# Changing a helical minibinder against a Thermogutta repeat protein

A tryptophan presented its broad indole ring at one end of the binding site on the target, a tetratricopeptide repeat protein from Thermogutta sp. From there ran a mostly helical surface of hydrophobic side chains interspersed with arginines and histidines.

Target sequence: MTIHDRNTIRITRRLREAAGYMEFGMLSHALQALPTEGLGVWEGPTFFLRGQILTALGNLSEAAASFRHAAEVSSFPHDRIAWLALSHCVRRAGDVDAAVHYLGRARGAFSRHLFLTNEERTALPFQTEERREKEGKA

Starting binder, 77 residues: MFLELIEEILEIASDSELAEEVRDLFELMEELYEQRRNSGGNDEDDIWFILKFPFLKKILEEIYEEIVERRERRERR

In silico complex, binder last:
């Protein structure tokens, strides 16, 4: 086992621990559990989780900064969720124009999955009477 | 569970913006499950799943509550 493998184990363990603290409402413990050094590829997940913890604490400005950092350092497709989280965060803070802009970034990575065709939409896992009629037509 | 919530939202949503948002979230959730299925045990994908899933679930629950509240206000007329 290399030092790199040990660092990955340490960081992922701390991220799981912080997520657990947040789930039980222990928000100060959650912040303290976050890893701070040697992040590498874990910088995105760490700042995404930090944003969630800060949102739960009600600190929307610091949460937004954390989500933005996560979005900027994360590779596609993981950056999409961080842009979406930033959009929802600034919307809660009252900045609807910024929220629309960041939602556009979450979508605008030109992922095929963000722009379903009508055919793909009718293939969703639930059906209604209207959907049956559309399927019969197509 | 989540599929049932999505179905109920889409059936009762009269606001096209909320319905579009739910469809976008559903696409992200499908993406998340597909990535998990294809990962072969990648630690990065496992960590992202742990972080993304509760976040998406919370947003869907908030949208559901908003739609139900809007529907109740309309029915009071």
């Amino acid at each position: 086992m290399t030092i790199h493998d040990r660092n990955t184990i340490r960081i992922t363990r701390r991220l799981r621990e912080a997520a657990g603290y947040m789930e039980f409402g222990m928000l100060s413990h959650a912040l303290q559990a976050l890893p701070t050094e040697g992040l590498g590829v874990w910088e995105g997940p760490t700042f995404f989780l930090r944003g969630q913890i800060l949102t739960a604490l009600g600190n929307l400005s610091e949460a937004a900064a954390s989500f933005r950092h996560a979005a900027e350092v994360s590779s596609f497709p993981h950056d999409r969720i961080a842009w979406l989280a930033l959009s929802h965060c600034v919307r809660r803070a009252g900045d609807v124009d910024a929220a629309v802009h960041y939602l556009g970034r979450a979508r605008g990575a030109f992922s095929r999955h963000l722009f379903l065709t009508n055919e793909e939409r009718t293939a969703l896992p639930f059906q209604t009477e209207e959907r049956r009629e559309k399927e019969g037509k197509a | 569970m989540f599929l049932e919530l999505i179905e109920e939202i889409l059936e009762i949503a009269s606001d096209s913006e909320l319905a579009e948002e739910v469809r976008d979230l559903f696409e992200l959730m499908e993406e998340l499950y597909e990535q998990r299925r294809n990962s072969g045990g990648n630690d990065e994908d496992d960590i992202w799943f742990i972080l993304k899933f509760p976040f998406l679930k919370k947003i869907l629950e908030e949208i559901y509550e908003e739609i139900v509240e809007r529907r109740e206000r309309r029915e009071r007329r």

The binder met this surface with its second and third helices. All structures and shifts in binding described here were predicted by computer, and none was measured. Each mutant was made from, and compared with, the parent sequence, meaning the best binder up to that point.

## E7D, L10F and E11L

Glu7, Leu10 and Glu11, in the binder's first helix, had no consistent contact with the target. Changing all three was predicted to be neutral, and the parent sequence stayed. Asp7 grazed target Gln127, while Phe10 and Leu11 brushed target Arg132, probably too lightly to matter.

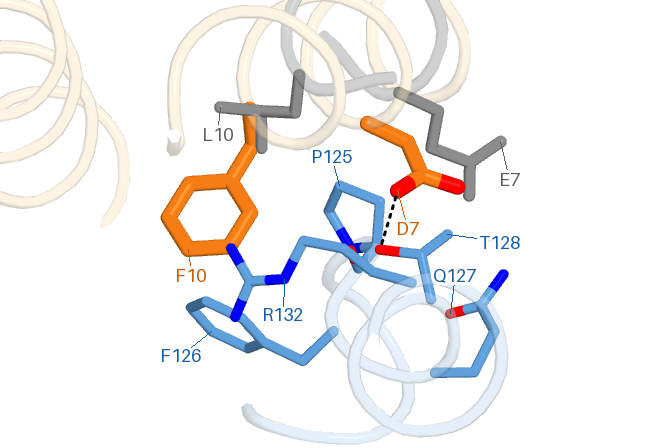
E7D and L10F near target Phe126, Gln127 and Arg132, with old side chains in gray, new ones in orange and target residues in blue. Throughout, dashed lines are the polar contacts of just the one model drawn; only those that persist from model to model count as bonds in the text.

## K52A

Lys52, in the binder's third helix, hydrogen-bonded to target His78 and lay against target Ile81. With alanine there, computed binding went up, and this mutant became the parent sequence.

Ala52 still touched Ile81, and the binder settled into a different position. Its Trp48 took over the hydrogen bond to His78 and its Leu32 reached Ile81, while its Glu31 traded a salt bridge with target Arg80 for contact with target Phe76. A long, charged side chain may have crowded this largely hydrophobic spot, so that shortening it let the neighbors fit better.

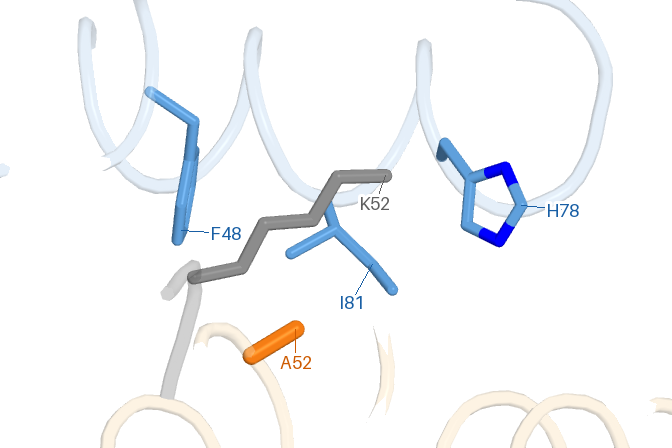
K52A beside target Phe48, His78 and Ile81.

## L25I, Q35K and W48Y

In the binder's second helix, Leu25 skimmed target Leu84 and Gln35 rested on target Pro77. In the third, Trp48 covered target Gly44, Pro45, Phe48 and His78, hydrogen-bonding to the last. Predicted affinity hardly moved, so the changes were dropped.

Ile25 and Lys35 kept the same partners. Tyr48 held on to Pro45 and His78 and formed a hydrogen bond to target Ser74, which may have made up for the smaller ring's reduced coverage.

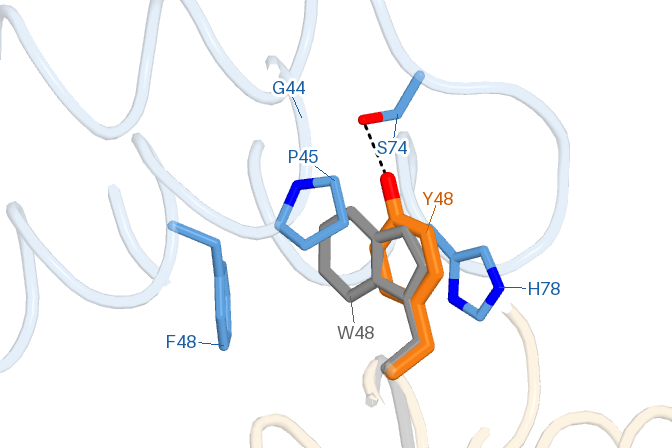
W48Y among target Gly44, Pro45, Phe48, Ser74 and His78.

## E44L and L51I

Both changes lay in the binder's third helix. Glu44 leaned on target Trp42, while Leu51 sat against target Pro45, Phe48 and Leu49, with a backbone hydrogen bond to target Gln52. The modelled interface improved, and both changes were carried forward.

Leu44 spread across target Val41, Trp42 and Pro45, and Ile51 kept its predecessor's contacts. The binder also moved, bringing its Asp43 into a salt bridge with target Arg16. Removing a carboxylate from a nonpolar patch was a plausible reason for the gain, although neither change was tested alone.

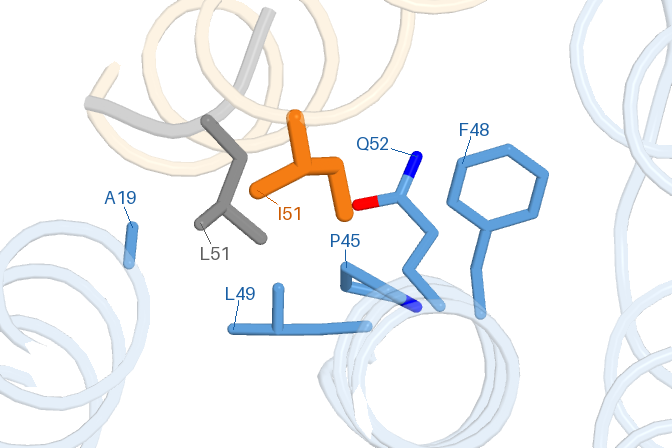
L51I with target Pro45, Phe48, Leu49 and Gln52.

## K58E, E62D and E69R

Lys58, Glu62 and Glu69, farther along the binder's third helix, had no lasting hold on the target. Computed binding stayed about level, and the parent sequence was retained. The replacements found no partners either, which probably explained why even reversing charges mattered little.

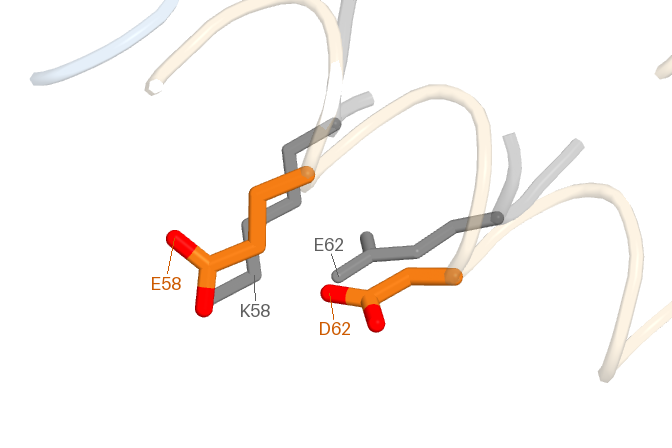
K58E and E62D, with no target residue near enough to be drawn.

## D24S

Asp24, in the binder's second helix, formed a salt bridge with target Arg107. The change to serine was predicted to be neutral and was not kept.

Ser24 still touched Arg107, without the charge pairing. As the binder shifted, its Glu21 reached target Leu103 and its Leu25 met target Leu84, while its Asp43 lost the bridge to target Arg16. Either these effects balanced, or the salt bridges contributed little, as is common where water competes for the charges.

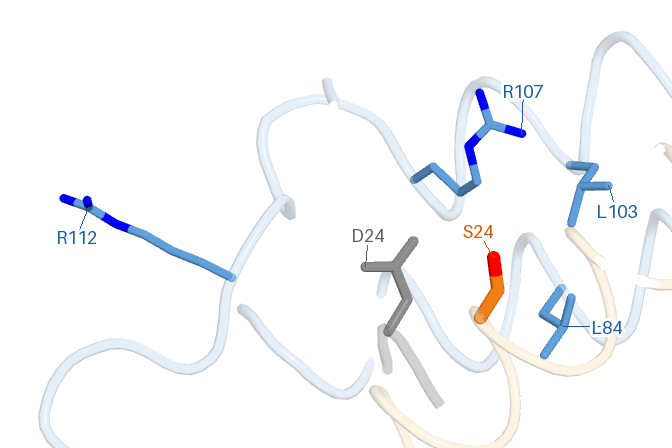
D24S near target Leu103 and Arg107.

## E62D

This mutant shortened binder Glu62, which had no regular target partner, and changed nothing else. The modelled interface neither improved nor deteriorated, leaving the parent sequence in place. Asp62 kept the same charge and likewise stayed clear of the target.

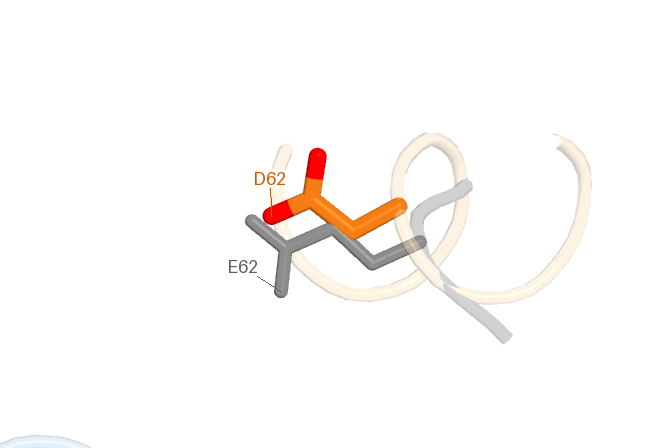
E62D, with no target residue within drawing range.

## E20R and L56E

Binder Glu20, in the second helix, lightly touched target Arg107, and binder Leu56, in the third, lay on target Ile81. Predicted affinity decreased, and the mutant was discarded.

Arg20 made no stable contact, while Glu56 remained against Ile81. Binder Leu28 slid from target Arg80 and Ile81 toward Arg107. Placing a charge against isoleucine probably carried a cost for shedding water, but repulsion between binder Arg20 and target Arg107 could also have contributed.

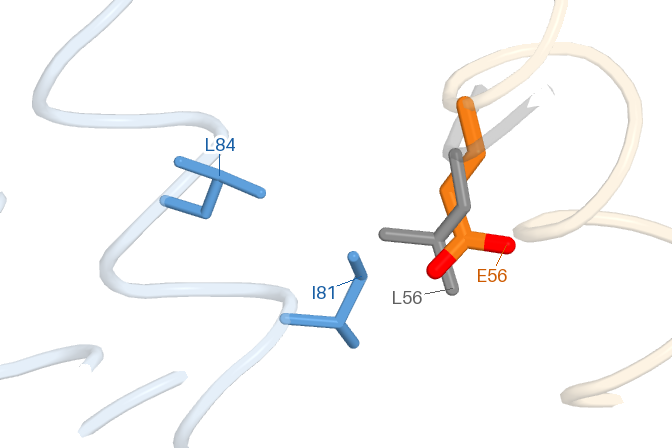
L56E next to target Ile81 and Leu84.

## E27K, E30D and I47V

In the binder's second helix, Glu27 just reached target Phe110 and Glu30 had no settled contact. Ile47, in the third, nestled among target Leu15, Arg16 and Trp42. There was little difference in computed binding, so the parent sequence stood.

Lys27 and Asp30 did not engage the target. Val47 kept Leu15 and Trp42 and exchanged Arg16 for target Thr12, suggesting that a smaller hydrophobic residue could serve here.

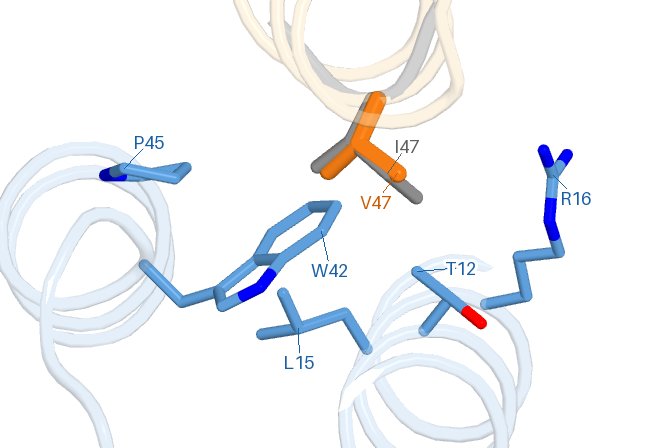
I47V among target Thr12, Leu15, Arg16 and Trp42.

## D43Q and I47M

Binder Asp43 touched target Thr12 and Trp42 and paired with target Arg16, while binder Ile47 contacted target Leu15, Arg16 and Trp42. Together the changes were predicted to be neutral, and neither was adopted.

Gln43 retained only Trp42, whereas Met47 kept the isoleucine's partners and added Thr12. The salt bridge from position 43 appeared dispensable, unless the flexible methionine compensated for its loss.

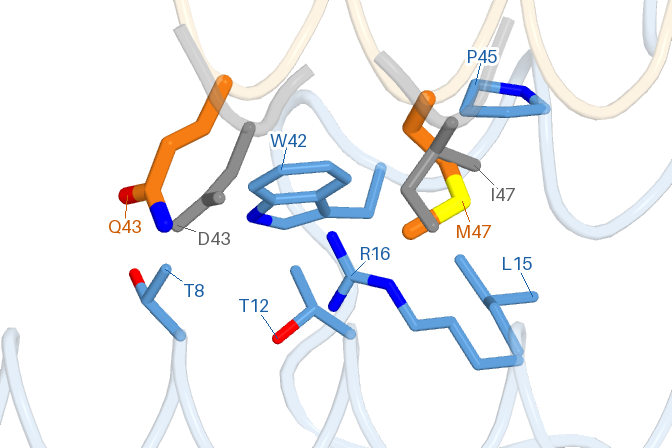
D43Q and I47M by target Thr12, Leu15, Arg16 and Trp42.

## E21I, L44H and E69R

Binder Glu21, in the second helix, grazed target Leu103. Binder Leu44 covered target Val41, Trp42 and Pro45, and binder Glu69 was out of contact. Predicted affinity increased, making this mutant the parent sequence.

Ile21 lay along target Arg107, whose side chain offers a nonpolar stem. His44 stayed against Val41 and Trp42 and added a hydrogen bond to the Val41 backbone. Binder Leu25 also settled onto target Leu84, though binder Lys58 came near the like charge of target Arg92. Arg69 touched nothing consistently, so Ile21 and His44 were the likelier contributors, in unknown shares.

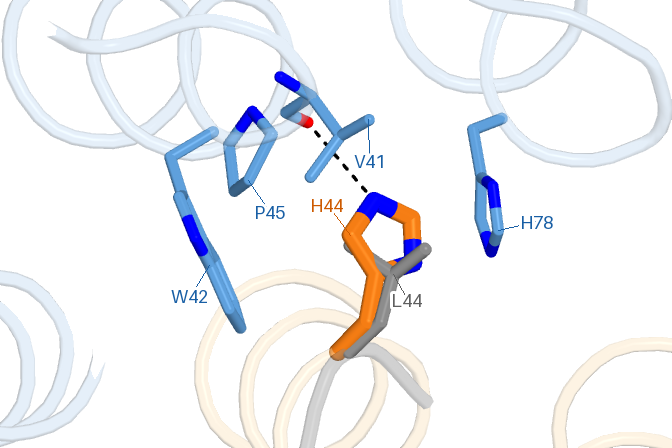
L44H by target Val41, Trp42 and Pro45, with the old binder laid onto the new pose.

## E17L

Glu17, in the binder's second helix, made only glancing contact with target Glu120. With leucine in its place, computed binding was essentially unchanged, and the parent sequence was kept.

Leu17 met target Leu116 and Leu124, and binder Leu18 also reached Leu124. These contacts looked favorable and did not explain the absence of a gain.

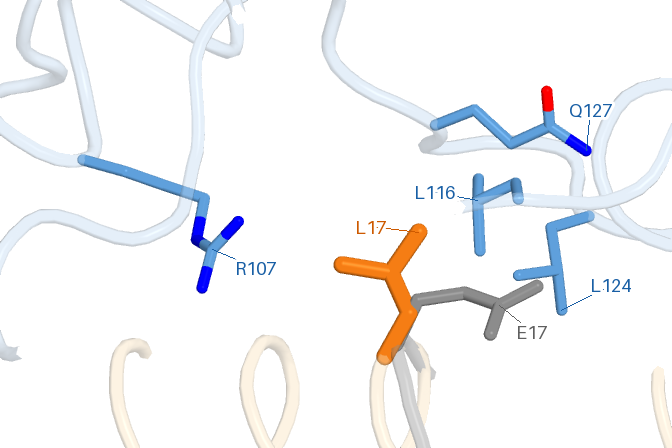
E17L near target Leu116 and Leu124, with the old binder superimposed on the new pose.

## I59V

Ile59, in the binder's third helix, rested against target His88. Trimming it to valine left the modelled interface about as good as before, and the change was set aside. Val59 touched target Leu84 instead, while binder Phe55 lost target Ile81. One nonpolar contact may simply have stood in for another.

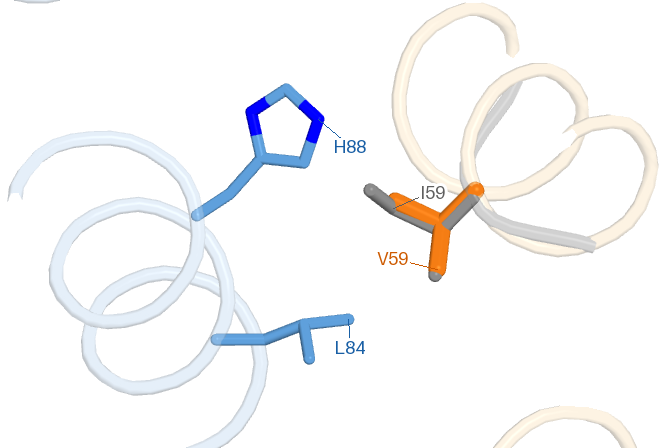
I59V with target Leu84 and His88, the old binder overlaid on the new pose.

## L25T, L28N and I59L

In the binder's second helix, Leu25 lay on target Leu84, and Leu28 on target Arg80 and Phe110. Binder Ile59 touched target His88. Computed binding went down sharply, and the mutant was rejected.

Thr25 scarcely reached Leu84, Asn28 moved to target Ile81, and Leu59 kept His88. The displaced binder also lost a salt bridge between its Asp46 and target Arg16. Turning two leucines into smaller polar residues probably weakened the second helix's hydrophobic face, although no single change could be blamed.

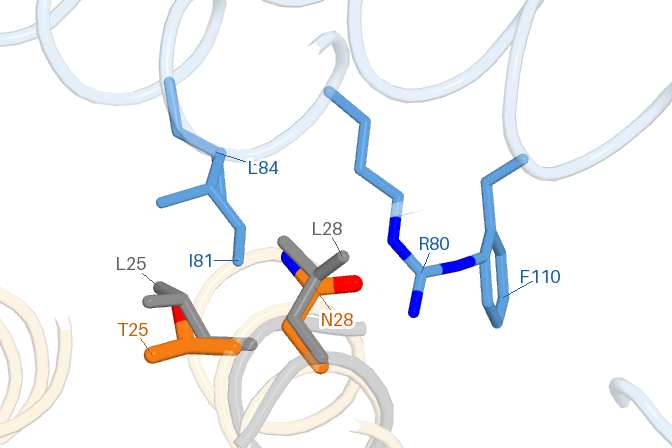
L25T and L28N facing target Arg80, Ile81, Leu84 and Phe110, with the old binder laid onto the new pose.

## L28N, D43P and F55L

Binder Leu28 contacted target Arg80 and Phe110, and binder Asp43 met target Thr12 and Arg16. Phe55, in the binder's third helix, spanned target Phe48, Ile81, Leu84, Ala85 and His88. The combination was predicted to be deleterious and was not carried forward.

Asn28 hydrogen-bonded to Arg80 and the backbone of target Ala106, and Pro43 touched only target Thr8. Leu55 kept Phe48 and Ala85 and reached target Gln52, but gave up the rest. Binder Asp46 again parted from Arg16. The new hydrogen bonds apparently could not repay the lost nonpolar and charged contacts.

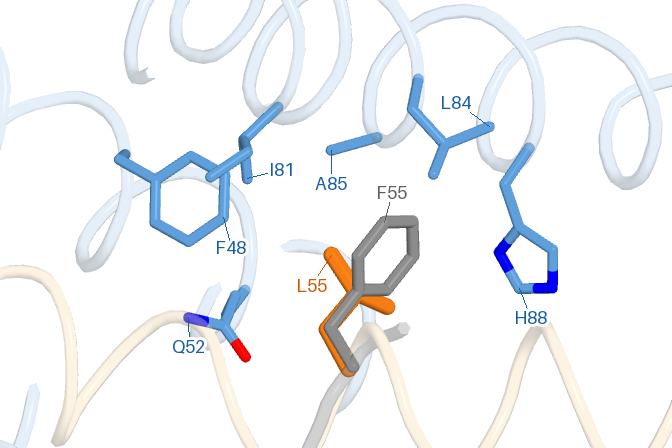
F55L among target Phe48, Gln52, Ile81, Leu84, Ala85 and His88.

## L32F and D43F

Leu32, in the binder's second helix, touched target Ile81, while binder Asp43 lay on target Thr12 and paired with target Arg16. The modelled interface deteriorated, so the parent sequence remained.

Phe32 contacted target Pro77, His78 and Ile81, and Phe43 kept only Thr12. Binder Ala52 lost Ile81, and neither position 43 nor binder Asp46 bridged to Arg16. The larger ring at 32 may have crowded its neighbors, or losing both charge pairs may have been the cost.

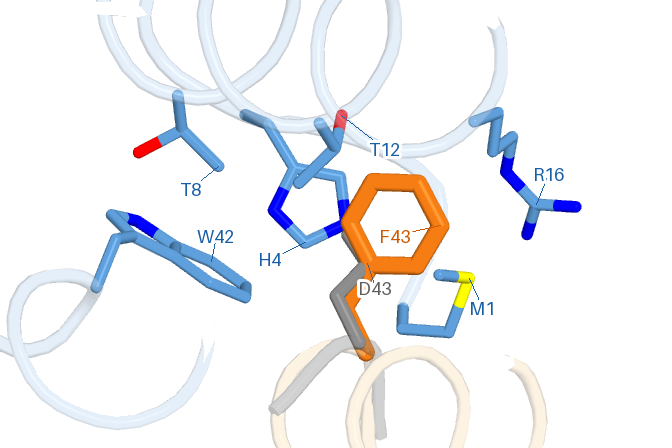
D43F near target Thr8, Thr12, Arg16 and Trp42.

## What the target wants from a binder

The best design came from the E21I, L44H and E69R mutant, and differed from the start by E21I, E44H, L51I, K52A and E69R. Its predicted affinity was far higher than the starting binder's, and its interface was modelled with confidence.

Final sequence: MFLELIEEILEIASDSELAEIVRDLFELMEELYEQRRNSGGNDHDDIWFIIAFPFLKKILEEIYEEIVRRRERRERR

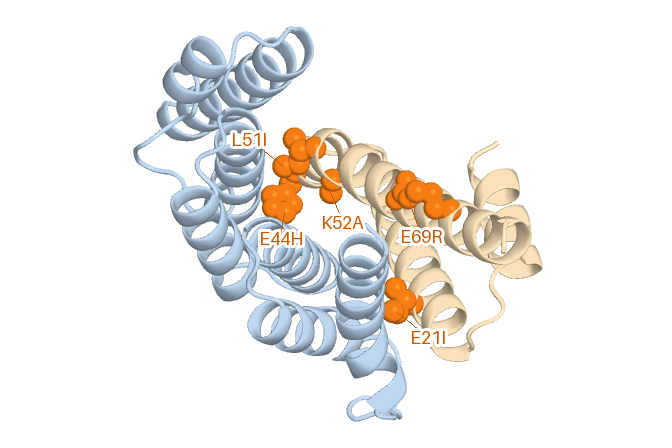
The final complex, with the target in pale blue, the binder in pale orange and side chains that differ from the start as orange spheres.

The predictions favored a largely hydrophobic face on the binder's third helix. Position 47 accepted Ile, Val or Met beside target Leu15 and Trp42, and position 48 accepted Trp or Tyr beside target His78. Binder Ile51, Phe55 and Leu56 covered the patch around target Phe48 and Ile81, with Ile or Val at 59. A small residue at binder position 52, where Ala replaced Lys, gave the only predicted gain traced to a single change. At binder position 44, uncharged Leu and His each featured in a gain beside target Trp42.

On the binder's second helix, the predictions favored Ile21 against target Arg107 and leucines at 25, 28 and 32 facing target Leu84, Arg80, Phe110 and Ile81. Salt bridges from binder Asp24 and Asp43 appeared expendable, but the one from binder Asp46 to target Arg16 vanished in several mutants with lower computed binding and seemed worth preserving.

The changes to avoid, each seen only in combination, were polar residues at binder positions 25 and 28, Glu at 56, Arg at 20, Leu at 55, Phe at 32, and Pro or Phe at 43. Above all, the predictions favored keeping the nonpolar contacts of both helices intact and free of crowding or buried charge.